Substitutions in a minibinder against YbeY

The target is the bacterial endoribonuclease YbeY.

Target sequence: MVVNRQRCVPVAVKPLEGFLRRVQHTLRLPAHDVTICLLGDAAMARLNQAFRGKRGPTDVLSFPANGMRRRRGIRSAEKQRPGLSAEEGRTQRSASGPAAPFAASPSSFTSSPSSPPYLGDIAISLQAARRNARRFTRPLPQELRMLILHGMLHLAGYDHETDHGEMDRIERRLRHRLGLS

Starting binder: QSFNAYHKEFVKLLIESAETTTDKEEKRRIIRKLEFLAERFKKAGDIEFAKELEKSIKKLKKKL

Modelled complex:
């Protein structure tokens, strides 16, 4: 679900929920529980302090279900699509090219048949997204979709710090597939 | 390890959303999410926070 907690930036929630479901389906996570919370900079700054111990807001934060496992990277504002050349992890192929993390399928950890698997949650600052949209000269709705995709890749276990550009390559491919070019 | 400070802040945001929304279906969806998170806090061993969250959920349900 997508929950709007800010009044500073006009936003249509229902199209973003539809996009989230398309991303989940594309990533083969349609039954997983995910919530996106749309915030302003003030609320995002509080989350960023509590989560990362850093001052100030960021554009997107991802909270993996076991985010305290100290292994998965968390999307930060610095990860502003560092440009197309970040794709230069060039020994990487499709999402299946590099070895998947050696973690066994999480299905053995989510053996409860009546509970949906919990993937995690995402927070997005609409004010930061609006600044990004202006900086990159793109519509705000498209910027929000790009942030949702990026956050979802982090929840799915991609980590740009350890993957030699695989996440950037997959993200670029999925942007095209999902109509974000 | 611990299901902890950032999840607690996220819970606070969801409670505020459920208190302020005029959409009853959105409120029900948020309450289900909060119930799910309360169980996660119990499994993580934070029984005190889980009990506080359950009290907040009960108050939210009364106002449905």
């Amino acid at each position: 679900m997508v929950v709007n907690r800010q009044r500073c930036v006009p936003v249509a929630v229902k199209p973003l929920e539809g996009f989230l479901r398309r991303v989940q389906h594309t990533l083969r996570l349609p039954a997983h529980d995910v919530t996106i919370c749309l915030l302003g900079d003030a609320a995002m700054a509080r989350l960023n302090q509590a989560f990362r111990g850093k001052r100030g807001p960021t554009d997107v934060l991802s909270f993996p279900a076991n985010g305290m496992r100290r292994r998965r990277g968390i999307r930060s504002a610095e990860k502003q699509r560092p440009g197309l050349s970040a794709e230069e992890g060039r020994t990487q192929r499709s999402a299946s090219g590099p070895a998947a993390p050696f973690a066994a399928s999480p299905s053995s950890f989510t053996s409860s048949p009546s509970s949906p698997p919990y993937l995690g949650d995402i927070a997005i600052s609409l004010q930061a997204a609006r600044r990004n949209a202006r900086r990159f000269t793109r519509p705000l709705p498209q910027e929000l979709r790009m942030l949702i995709l990026h956050g979802m890749l982090h929840l799915a276990g991609y980590d740009h710090e350890t993957d030699h550009g695989e996440m950037d390559r997959i993200e670029r491919r999925l942007r095209h597939r999902l109509g974000l070019s | 390890q611990s299901f902890n400070a950032y999840h607690k802040e996220f819970v606070k945001l969801l409670i505020e959303s459920a208190e302020t929304t005029t959409d009853k279906e959105e409120k029900r969806r948020i309450i289900r999410k909060l119930e799910f998170l309360a169980e996660r806090f119990k499994k993580a061993g934070d029984i005190e926070f889980a009990k506080e969250l359950e009290k907040s959920i009960k108050k939210l349900k009364k106002k449905l």

All structures and binding outcomes here are computational estimates, and none has been measured.

The first trial is S2A+E9Y+K33N, and the prediction is a large loss of binding relative to the starting design. The variant cannot be placed reliably, so we have only the old contacts to go on. Binder S2 and E9 hardly engage the target, whereas K33 forms salt bridges with target D33 and D121 and a hydrogen bond to T35. A short, neutral asparagine there is the natural suspect.

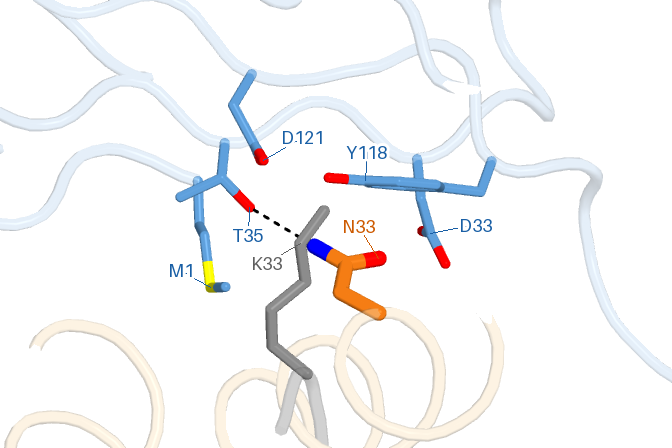
K33N with target M1, D33, T35, Y118 and D121, showing the old side chain in gray, the new in orange and target residues in blue. Only one of the repeated predictions is pictured each time, with dashes for its possible hydrogen bonds; the description keeps to bonds found in a majority of the models.

The Q1Y+I30F+K33H variant is predicted to bind far less tightly than the incumbent, still the starting design. Again no trustworthy pose emerges. Histidine lacks lysine's reach and dependable charge, and phenylalanine may crowd the spot where binder I30 meets target M1 and V3, but the effects cannot be separated.

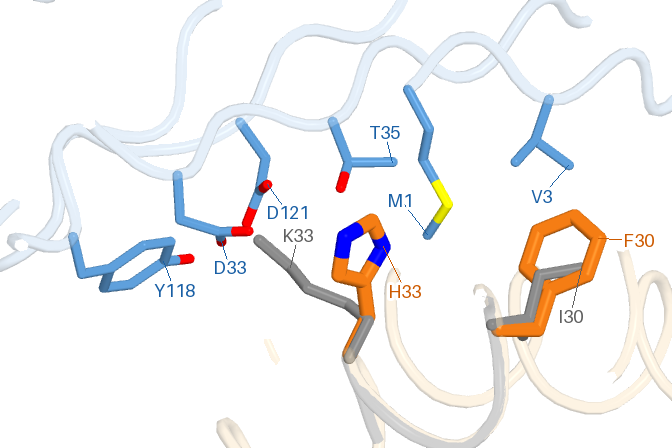
K33H and I30F, overlaid on the earlier pose, with target M1, V3, D33, T35 and D121.

For E9I, computed binding is on par with the incumbent's, and the substitution is not kept. The glutamate, on the binder's first helix, only grazes target L47 and A50. Isoleucine settles against L47, but binder T20 loses its hydrogen bond to target R5 and binder I30 leaves target M1, perhaps cancelling the benefit.

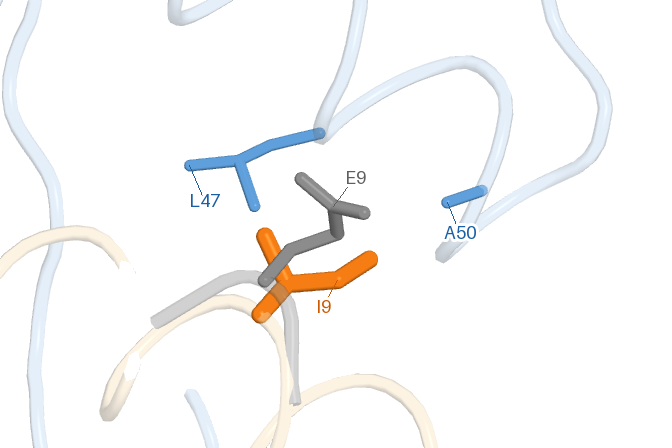
E9I with target L47 and A50.

S2P+F36L+R40K is modelled as strongly affinity-enhancing and becomes the incumbent. On the second helix, L36 and K40 both preserve contact with target Y118, and the leucine also reaches target D33. Binder P2 brushes target G67, and binder E9 now rests on target L47. Leucine may fit better than the ring, and proline often suits the start of a helix, but no substitution can take the credit alone.

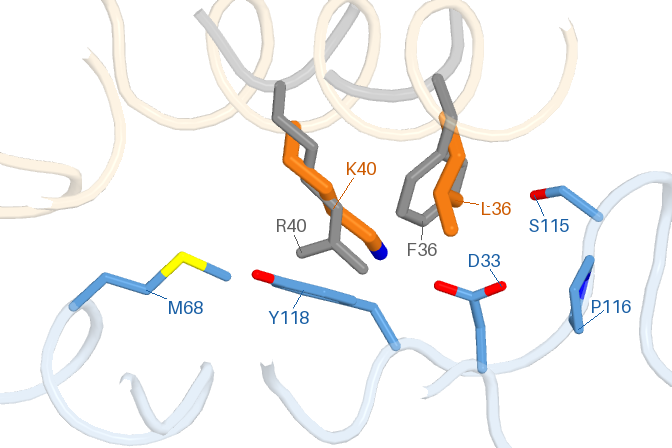
F36L and R40K with target D33, M68, S115, P116 and Y118.

If E9Q+F10D+E16D+R29K is made, binding is expected to be much poorer, and no dependable pose is found. I suspect F10D most: it puts a carboxylate where a ring lay against target T35, C37, F63 and the acidic D121. The salt bridges from binder E16 and R29 to target R5 and E17, respectively, may also suffer from shorter side chains.

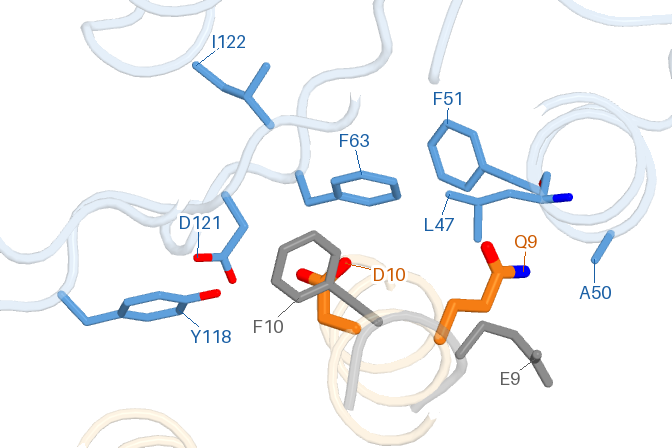
F10D and E9Q, overlaid on the earlier pose, with target L47, A50, F63 and D121.

R29Y+L36M+L37Y pushes predicted binding sharply downward. Binder Y29 trades the salt bridge with target E17 for hydrogen bonds to D33, T35 and the V34 backbone, while binder Y37 bonds to target Y118 and D121. But the pose shifts: binder I30 and K33 come off target M1, and M36 lacks leucine's contact with target D33. The new hydrogen bonds apparently do not repay what is disturbed.

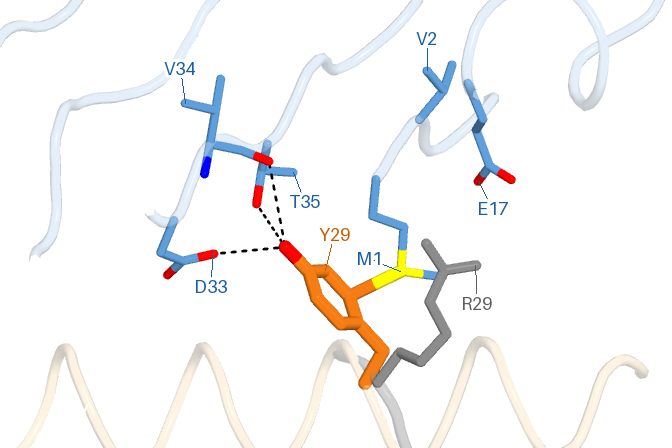
R29Y with target M1, E17, D33, V34 and T35.

The prediction for Y6A is a large gain, making it the incumbent. The tyrosine lay against target F51 and F63; alanine keeps both and adds A50. The binder shifts, bringing its F3 off target Y118 and onto F51 and F63, and its P2 against target R52. Presumably the bulky ring held the first helix away from this hydrophobic patch.

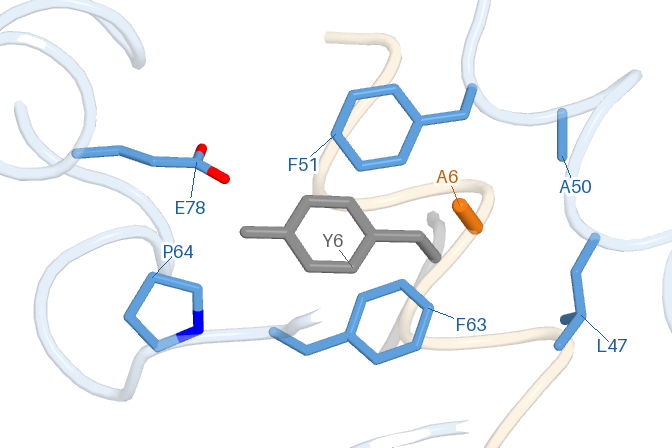
Y6A with target L47, A50, F51, F63 and P64.

The L13F variant is computed to bind about as tightly as the incumbent, which stays. Like leucine, this first-helix phenylalanine touches target L39 and L47. It extends to target A43 and R46 but gives up target R5, including a backbone hydrogen bond, which looks like an even exchange.

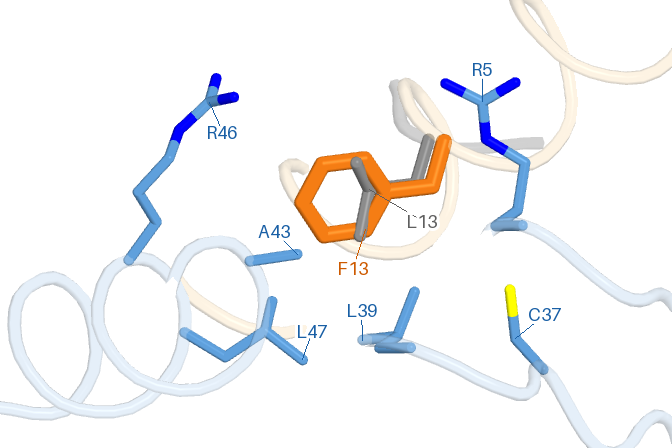
L13F with target R5, L39, A43, R46 and L47.

For A5R+E9I+L13F+S17A, predicted binding is stronger than the incumbent's, and the set is carried forward. Binder I9 lies on target L47, and F13 now covers target R5 as well as L39, A43, R46 and L47. Binder A17 forfeits serine's hydrogen bond to target R5, binder L14 gains target V3, and the new arginine only skims target A50. E9I and L13F were each neutral alone, so they may cooperate or the other substitutions may contribute; the contacts do not settle it.

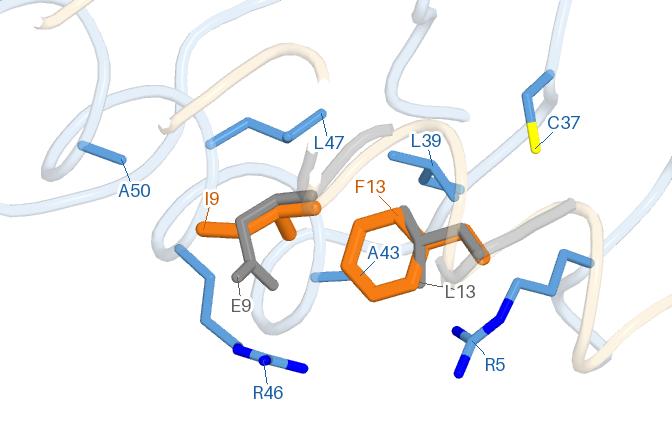
L13F and E9I with target R5, L39, A43, R46, L47 and A50.

P2S is modelled as affinity-neutral and is not adopted. Serine keeps proline's contact with target F51 and adds a hydrogen bond to its backbone. At the helix tip, that bond may simply replace one to water.

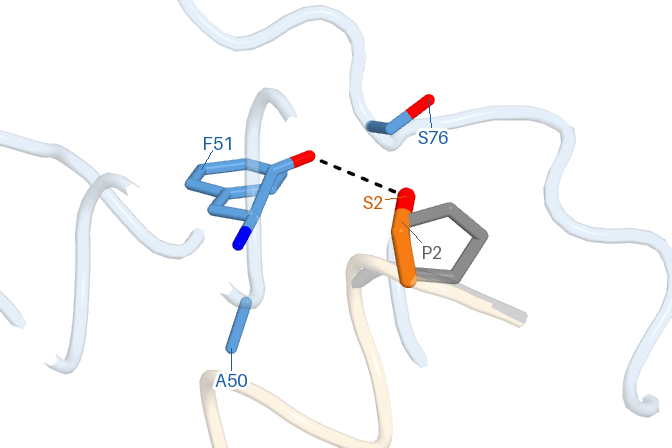
P2S with target A50, F51 and S76.

With I9K+F10M+F13L+G45S, binding is expected to be far poorer. Binder M10 picks up target L47 but loses D121, I122 and A123, while binder L13 retains only target L39. K9 still lies along target L47, and the binder's loop residue 45 stays out of the interface. Since leucine served about as well at 13 earlier, losing the F10 ring or adding a charge at 9 seems the likelier cause.

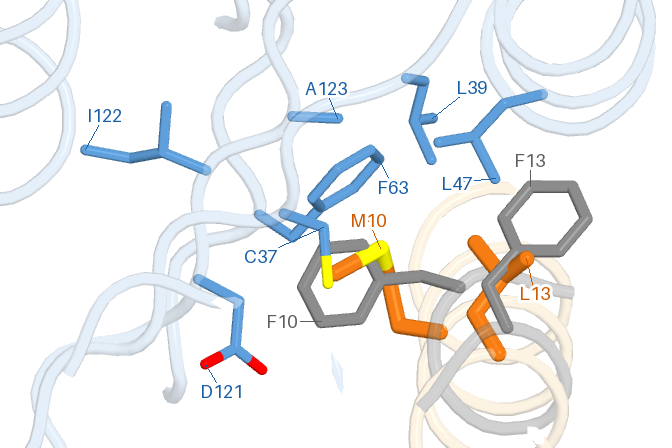
F10M and F13L with target C37, L39, L47, F63, D121, I122 and A123.

F13P drives computed binding steeply down. Proline touches target R5 and C37, abandoning L39, A43, R46 and L47. The pose moves, and binder P2 and F3 lose target F51. Lacking an amide hydrogen, proline probably distorts the helix, which would explain damage so far from the substitution.

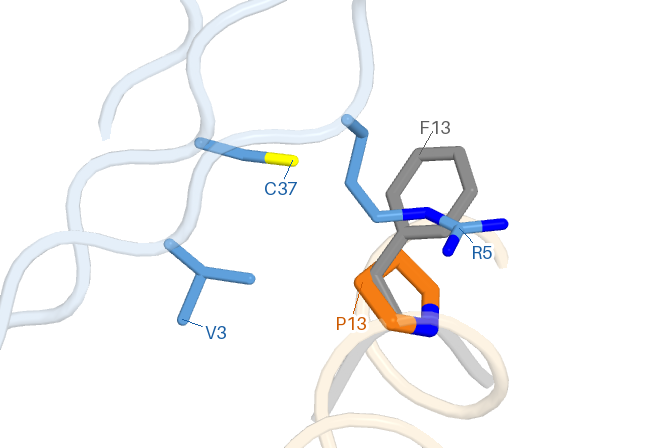
F13P, with the old binder overlaid on the new pose, beside target V3, R5 and C37.

The prediction for K33R is a loss of binding. Arginine keeps the salt bridge to target D33 and the hydrogen bond to T35, but not the bridge to D121. Binder H7 and K40 also lose their contacts with target Y118. Charge alone seems insufficient, and lysine's compact tip may fit between the acids better than a broad guanidinium.

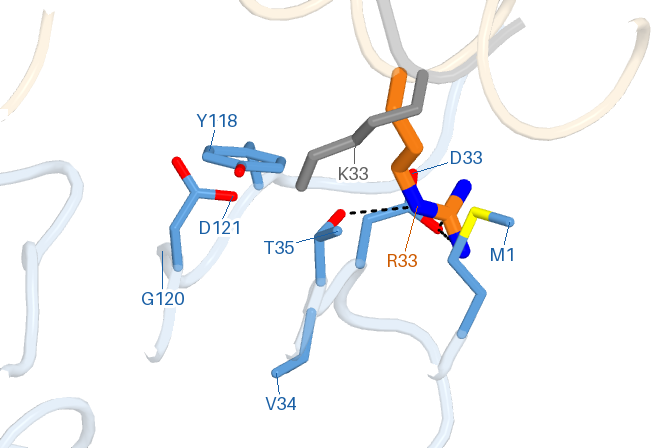
K33R with target M1, D33, T35, Y118 and D121.

The Q1S+N4I+I30L variant is predicted to bind about as tightly as the incumbent and does not replace it. Serine drops glutamine's contacts with target R70 and R71, while binder I4 gains target M68. Binder L30 meets target M1 and V3 as isoleucine did. These and a few changes elsewhere appear to balance.

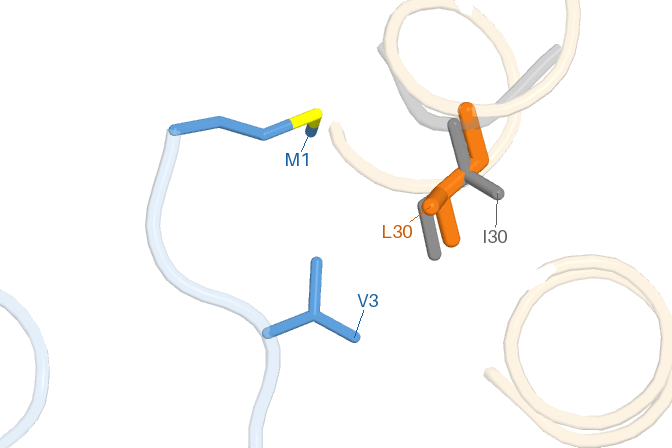
I30L with target M1 and V3.

If I9E+L14T+K33Q+F41M is made, binding is expected to be much poorer. Binder Q33 still hydrogen-bonds to target T35 but cannot form salt bridges. E9 and T14 make only glancing contact where isoleucine lay on target L47 and leucine on target V3, T35 and C37. Binder M41 loses target M68, and binder F3 leaves target F51 and F63. Any of these could contribute.

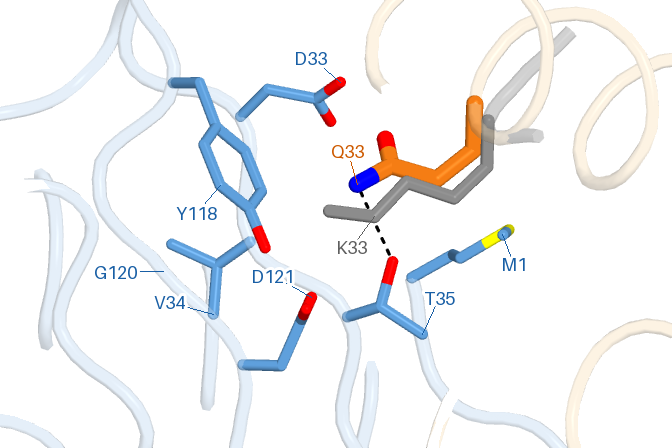
K33Q with target M1, D33, T35, Y118 and D121.

The best design overall is therefore S2P+A5R+Y6A+E9I+L13F+S17A+F36L+R40K. It has a confidently modelled interface and is predicted to bind far better than the starting design.

Final binder: QPFNRAHKIFVKFLIEAAETTTDKEEKRRIIRKLELLAEKFKKAGDIEFAKELEKSIKKLKKKL

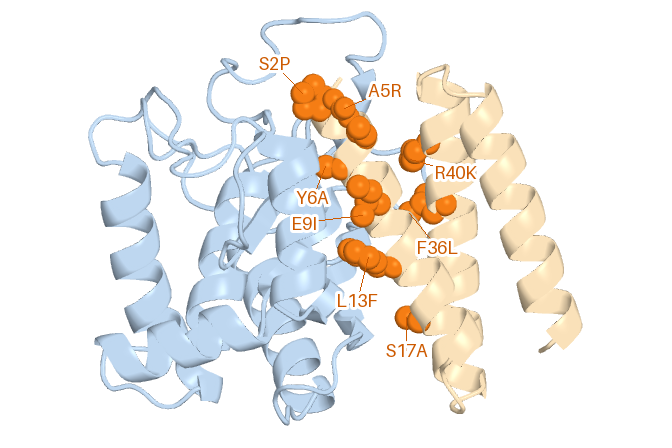
The whole final complex, with the target pale blue, the binder pale orange and side chains that differ from the start as orange spheres.

The predictions favor a largely hydrophobic face on the binder's first helix. They prefer a small residue at 6, the only isolated gain, with binder F3 beside it on target F51 and F63. A ring at 10 appears to suit target C37, F63 and I122. Leucine or phenylalanine at 13 covers target L39 and L47, flanked by aliphatic binder residues at 9 and 14.

On the second helix they favor lysine at 33, bridging target D33 and D121. Around it, the best model has binder R29 paired with target E17, an aliphatic residue at 30 on target M1 and V3, binder L36, L37 and K40 around target Y118, and binder F41 on target M68, though none of these supporting positions was tested alone.

The predictions argue against tyrosine's bulk at 6, proline at 13 and even a conservative replacement of K33, and less directly against polar residues at 10 and 14. Extra hydrogen bonds do not by themselves promise tighter modelled binding, least of all when existing packing is given up to make them.